# A helical minibinder against a bacterial heme-binding protein

The starting design was an 85-residue minibinder that rested its first and third helices against a heme-binding protein from a BD1-7 clade bacterium. All structures and binding effects here were computed, not measured, and may be mistaken.

Target sequence: MDIINRPQIGYRSALALVDAALTTAEAMGIQICACVVDVSGRVVAQATMNNAPHIAEELCLRKARTALLGISSAQFAEAVGSTGSIAQSMLHVDLTLLGGGLPILVDSISVGAFAVGGATVDQDVECANRALAQLLSE

Starting binder: SADQIERFLRKYIRHLRKIADKFDGDVKKAYEEARKALLDIIKEVREAHDKGELDPKMILKILKKVIKTAKKFFDAVDEAEAKNN

On helix 1, the binder's Phe8 sat among the target's Leu69, Met90, Val93 and Leu95, and its Asp3 formed a salt bridge with the target's Arg6. Helix 3 ran across a largely nonpolar stretch of the target, from Ile71 past Phe76, Ala79 and Val80 to Ile86. Every swap below was made in the binder.

## Helix 3 and the Phe76 patch

Trial 1 combined Tyr12Leu, Leu60Ile, Leu63Val and Lys71Gln, and predicted binding improved. Ile60 and Val63 kept their predecessors' contacts, Gln71 settled against the target's Ile86, and Leu12 gave up the tyrosine's hydrogen bond to the target's Ser89. The binder's His15 took over that bond, while its Phe8 reached the target's Phe76 and its Lys64 reached Ala79. Despite some lost contacts along helix 3, the smaller side chains may have let the helices seat better. All four swaps were carried forward as the running best.

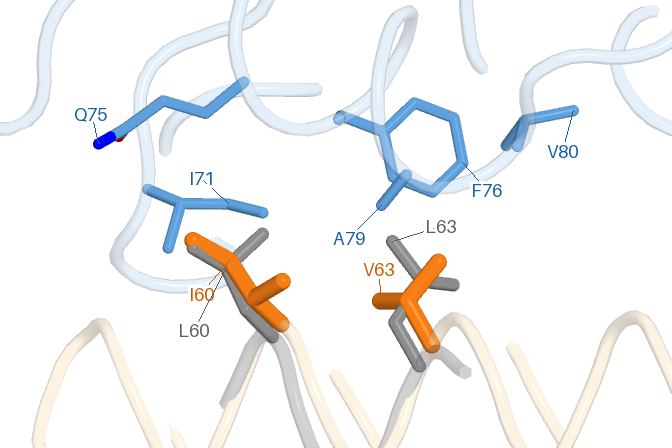
Leu63Val and Leu60Ile, old side chains in gray and new in orange, beside the target's Ile71, Gln75, Phe76 and Ala79 in blue. The close-ups each come from a single predicted structure, whose polar contacts are dashed; some don't hold up in repeat predictions, and the text doesn't count them.

With Val63Lys, Ala70Asp and Phe74Trp, in trial 2, the modelled binder appeared to bind far less tightly. It could not be placed reliably on the target. Val63 had faced the target's Phe76 and Ala79, and Ala70 had grazed Ile86, so putting charges against these nonpolar groups was a plausible cause.

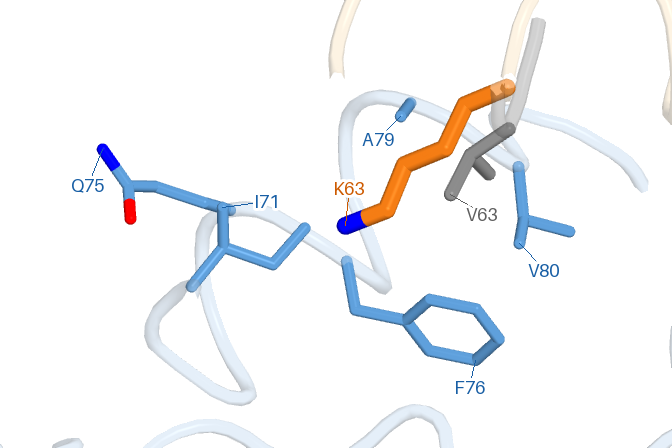
Val63Lys, laid onto the earlier design's pose, near the target's Phe76, Ala79 and Val80.

When the binder underwent Asp3Pro, Leu12Ala, Ile59Thr and Val63Leu in trial 3, its complex was predicted to form much less readily. Pro3 could not keep the salt bridge to the target's Arg6, Thr59 lost the target's Gly70, and Leu63 lost Ala79. The binder's Phe8 also left the target's Met90. These scattered losses probably added up.

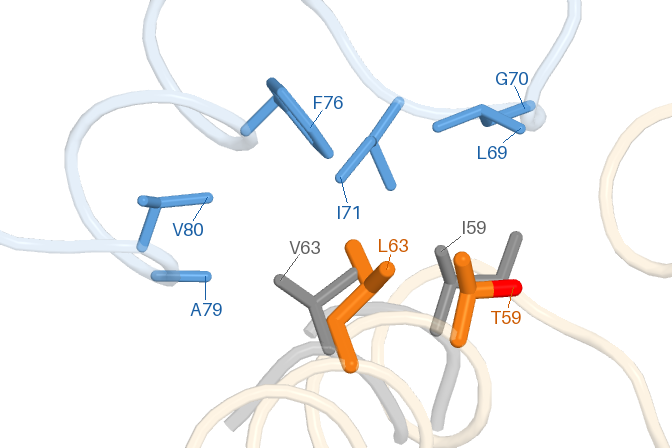
Val63Leu and Ile59Thr with the target's Gly70, Ile71, Phe76 and Ala79.

Trial 4 brought Ser1Glu, Val63Ile and Gln71Leu, and computed binding was severely impaired. Yet Ile63 still met the target's Phe76 and Ala79, Leu71 still met Ile86, and Glu1 now leaned on Leu69. The contacts did not explain the drop.

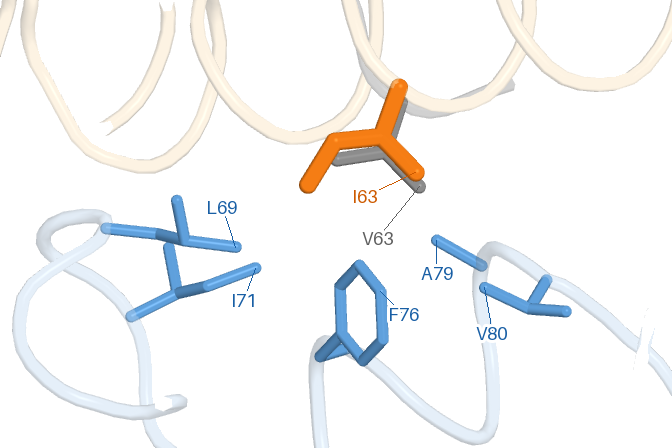
Val63Ile facing the target's Ile71, Phe76 and Ala79.

## Around the target's Ile86, Ser89 and Val93

With Gln4Glu, Phe8Ala, Leu12Arg and Ile67Leu, in trial 5, the binder was expected to hold on far less tightly. No dependable pose emerged. Alanine removed the ring that had joined the target's Phe76, Met90, Val93 and Leu95, and arginine brought a charge toward Val93. Either might have outweighed the milder change at binder position 67.

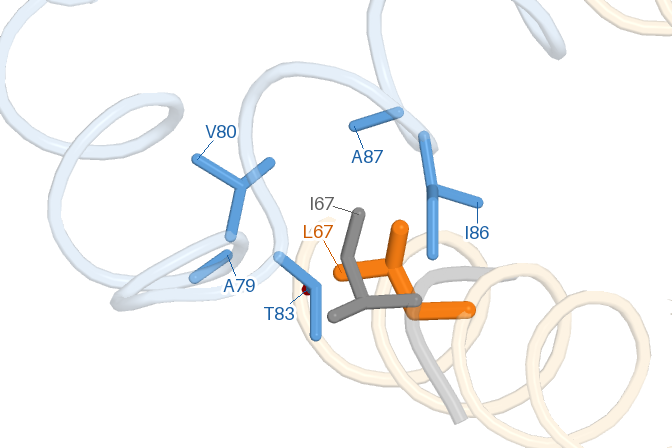
Ile67Leu beside the target's Val80 and Ile86.

After Ile5Thr, Leu12Arg and Pro56Leu in trial 6, the complex was predicted to form much less readily. Again its arrangement was uncertain. Ile5 had covered the target's Leu69, and threonine offered less nonpolar surface. Arg12 had now appeared in two variants that could not be placed, which made it suspect, though it was never tried alone.

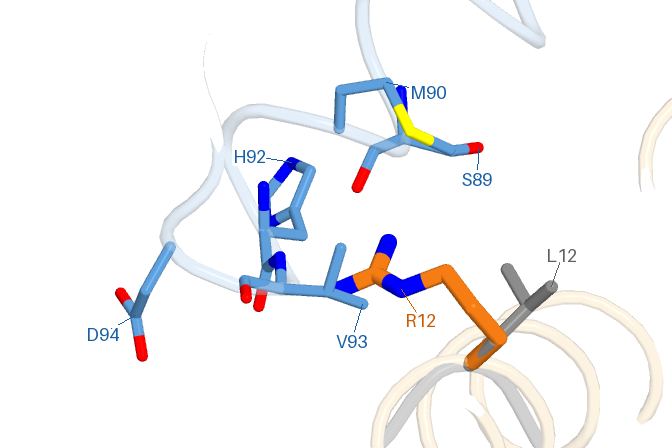
Leu12Arg, superimposed on the earlier design's pose, near the target's Ser89, Met90 and Val93.

Under Asp3Trp, Lys11Trp and Phe74Tyr, in trial 7, predicted binding was badly impaired. The tryptophans found new neighbours but gave up salt bridges, from binder position 3 to the target's Arg6 and from position 11 to its Asp94. The binder's Phe8 also lost the target's Phe76 and Val93. Tyr74 added a hydrogen bond to the target's Ser89, apparently too little to compensate.

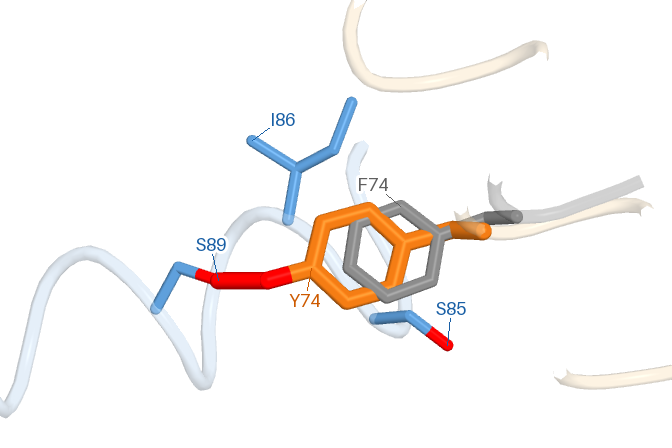
Phe74Tyr with the target's Ser85, Ile86 and Ser89.

## The pocket between Phe76 and Leu95

With Phe8Asn, His15Met and Ala70Leu, in trial 8, the modelled binder appeared to bind less tightly. Small, polar Asn8 kept only the target's Leu95 from the ring's former partners, and Met15 lost the hydrogen bond to Ser89. Leu70 made fuller contact with the target's Ile86, but the emptied pocket probably mattered more.

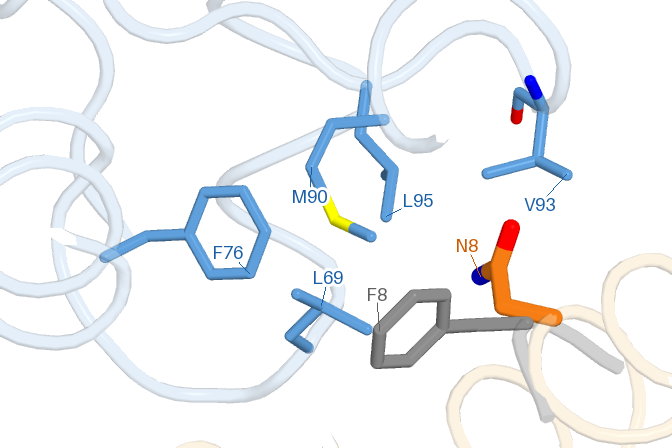
Phe8Asn among the target's Phe76, Met90, Val93 and Leu95.

Once the binder took Asp3Glu, Phe8Tyr, Lys11Leu and Ile67Ser in trial 9, its complex was expected to form less readily. Glu3 kept the bridge to the target's Arg6, but Leu11 lost the one to Asp94. Tyr8 touched the target's Leu69 instead of Phe76 and Met90, perhaps because its hydroxyl suited that greasy pocket poorly. Ser67 traded contact with the target's Ile86 for a hydrogen bond to the backbone of Val80.

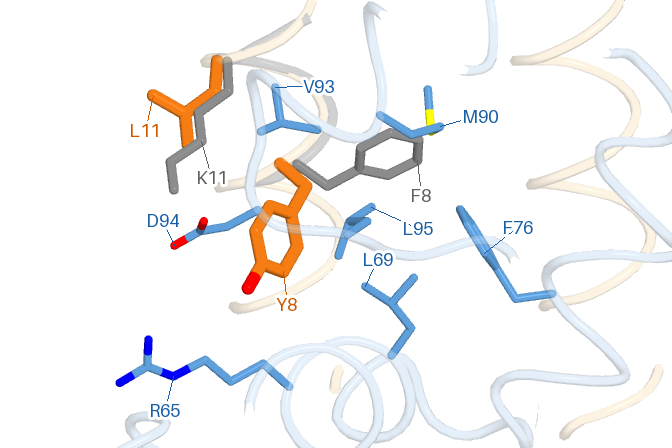
Phe8Tyr and Lys11Leu near the target's Leu69, Phe76, Val93 and Asp94.

Trial 10 made Gln4Ile, Ile59Met, Ile67Met and Gln71Leu, and computed binding was heavily impaired. Ile4 lost the glutamine's hydrogen bond to the backbone of the target's Val39, Met59 shifted from Gly70 to Leu69, and Met67 let go of Ile86. The binder's Phe8 again parted from the target's Phe76. Leu71, shared with trial 4, kept its contact, so any part it played remained unexplained.

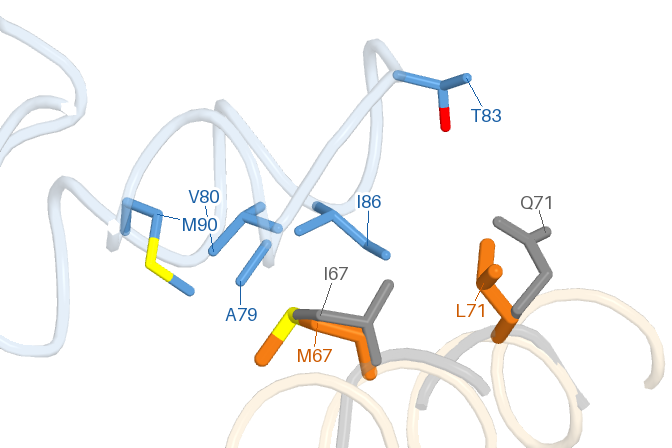
Ile67Met and Gln71Leu with the target's Val80, Ile86 and Met90.

With Phe8Gln, Lys11Met and Phe74Tyr, in trial 11, the binder was predicted to bind less tightly. Gln8, like asparagine, reached only the target's Leu95. Met11 stayed on the target's Val93 but had no charge for Asp94, while Tyr74 again bonded to Ser89. The result suggested once more that this pocket favored a nonpolar ring.

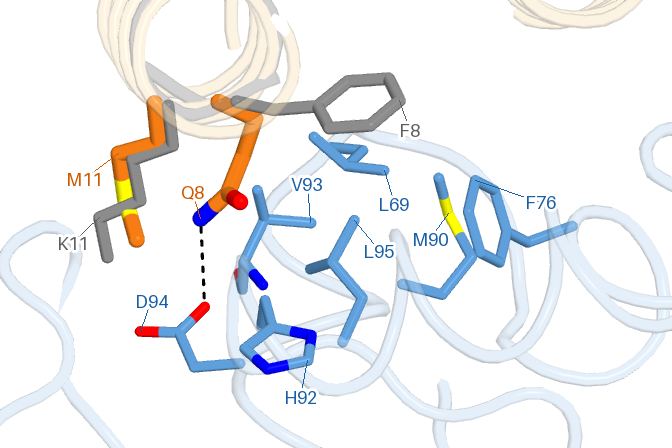
Phe8Gln and Lys11Met beside the target's Phe76, Val93, Asp94 and Leu95.

## Helix 1 near Val39, and its neighbours on helix 3

When the binder underwent Gln4Ala, Thr69Val and Ala70Leu in trial 12, its complex was predicted to form more readily. Ala4 nestled against the target's Leu68 and Leu69, and the binder's Arg7 took over the hydrogen bond to the backbone of Val39, perhaps because alanine left it room. Leu70 lay against the target's Ile86, which alanine had only brushed, while the binder's Val69 made no lasting contact. No swap could be credited alone, and all three entered the new running best.

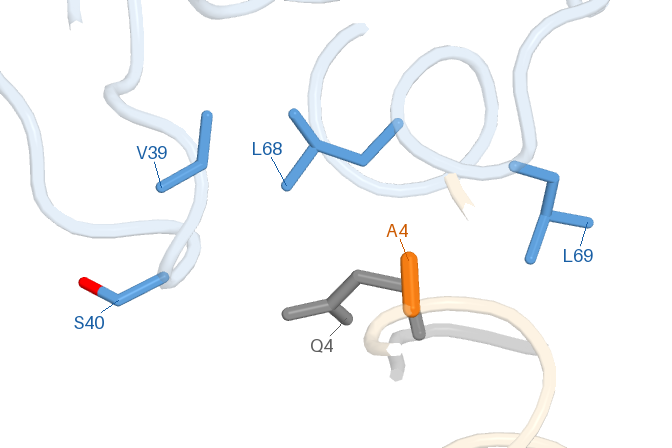
Gln4Ala with the target's Val39, Leu68 and Leu69.

Under Ala4Phe, Ile60Leu, Val63Leu and Gln71Lys, in trial 13, predicted binding was impaired. Phe4 added contact with the target's Leu95, but the binder's Arg7 lost its backbone bond. The other swaps restored starting residues, and two gains from trial 1 vanished: the binder's Phe8 left the target's Phe76, and Lys64 left Ala79. The larger side chains may have unseated the helices.

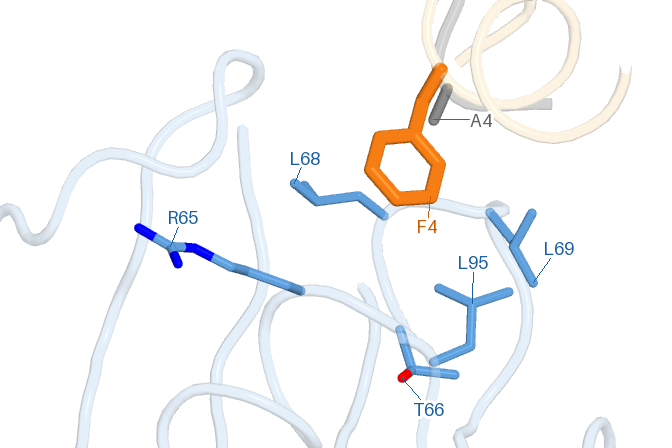
Ala4Phe near the target's Leu68, Leu69 and Leu95.

With Asp3Gln, Ile5Met, Lys11Tyr and Ile67Met, in trial 14, the modelled binder appeared to bind less tightly. Gln3 offered the target's Arg6 only a hydrogen bond, Tyr11 lost the bridge to Asp94, and Met67 moved from Ile86 to Met90. Met5 stayed on the target's Leu69, but the binder's Arg7 released Val39. As in trial 7, losing both charge pairs was probably costly.

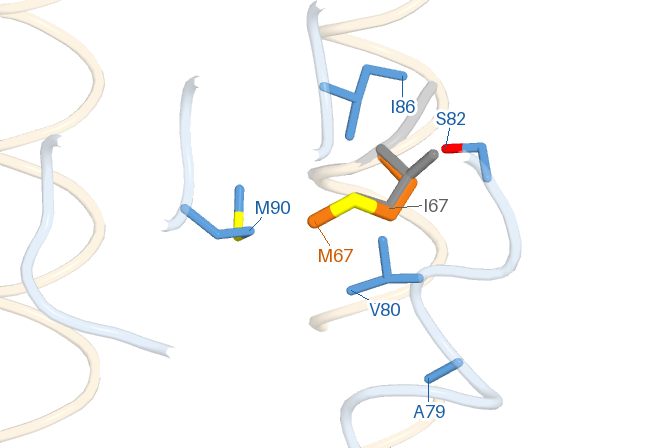
Ile67Met among the target's Val80, Ile86 and Met90.

After Ala4Trp, Ile59Tyr and Phe74Tyr in trial 15, the complex was expected to form far less readily. Trp4 reached the target's Ser40, Gly41 and Arg65, and the binder's Ser1 gained hydrogen bonds. However, Tyr59 lost the target's Ile71, Tyr74 lost Ile86, and the binder's Arg7, Phe8 and Val63 lost Val39, Phe76 and Ala79, respectively. The bulky rings seemed to gain peripheral contacts at the expense of central ones.

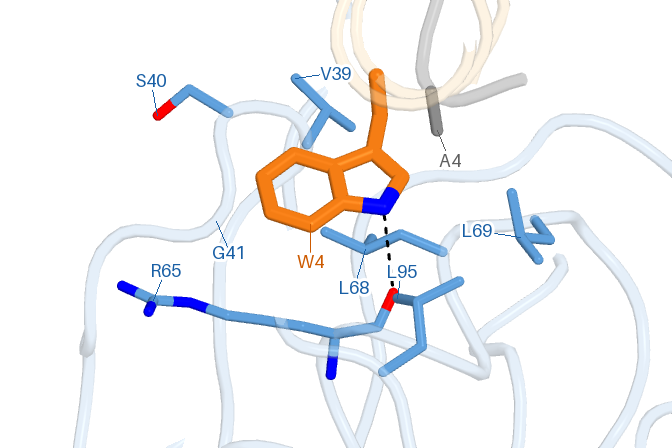
Ala4Trp with the target's Ser40, Gly41, Arg65 and Leu68.

Under Val63Ile, Ile67Val and Phe74Tyr, in trial 16, predicted binding was roughly preserved. Ile63 gained the target's Ile71, while Val67 lost Ile86. Tyr74 bonded to the target's Ser89 as the binder's His15 stopped doing so, and Lys64 left Ala79. These exchanges seemed to balance, suggesting that Ile63 and Tyr74 had not alone caused the earlier declines. The running best stayed unchanged.

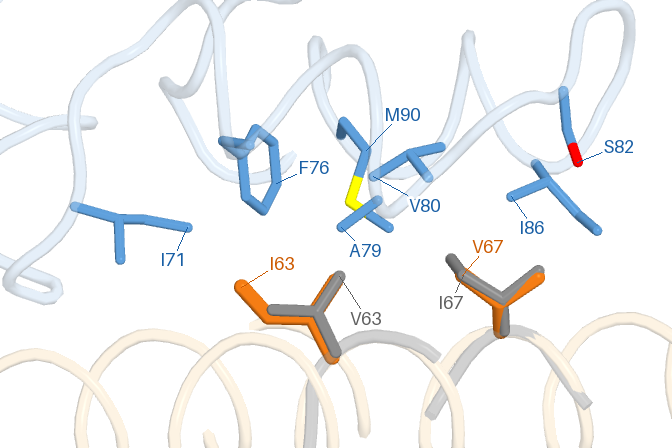
Val63Ile and Ile67Val beside the target's Ile71, Phe76, Val80 and Ile86.

## The whole interface

The overall best came from trial 12 and retained the swaps of trial 1. It was predicted to bind better than the starting design, with a confidently modelled interface.

Final binder: SADAIERFLRKLIRHLRKIADKFDGDVKKAYEEARKALLDIIKEVREAHDKGELDPKMIIKIVKKVIKVLQKFFDAVDEAEAKNN

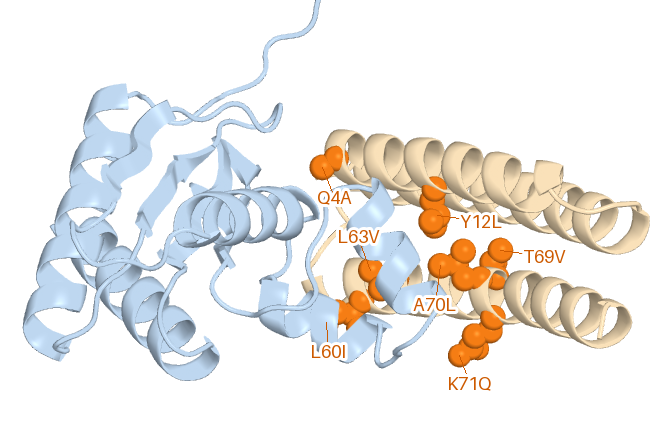
The final complex, with the target in pale blue, the binder in pale orange and side chains that differ from the start as orange spheres.

Because swaps always came in groups, each positional preference remained an inference. The predictions favored phenylalanine at binder position 8, amid the target's Leu69, Phe76, Met90, Val93 and Leu95. Around it they favored a small residue at 4, isoleucine at 5 and leucine at 12. On helix 3, they favored branched nonpolar side chains at 59, 60, 63 and 67, with Leu70, Gln71 and an aromatic residue at 74 covering the target's Ile86.

At the edges, the predictions favored an acid at binder position 3 for the target's Arg6, lysine at 11 for Asp94, arginine at 7 for the Val39 backbone, and a hydrogen bond to Ser89 from His15 or Tyr74. They argued against charges at binder positions 12, 63 and 70, small or polar replacements for Phe8, large rings at 4, and giving up either salt bridge for extra nonpolar contact.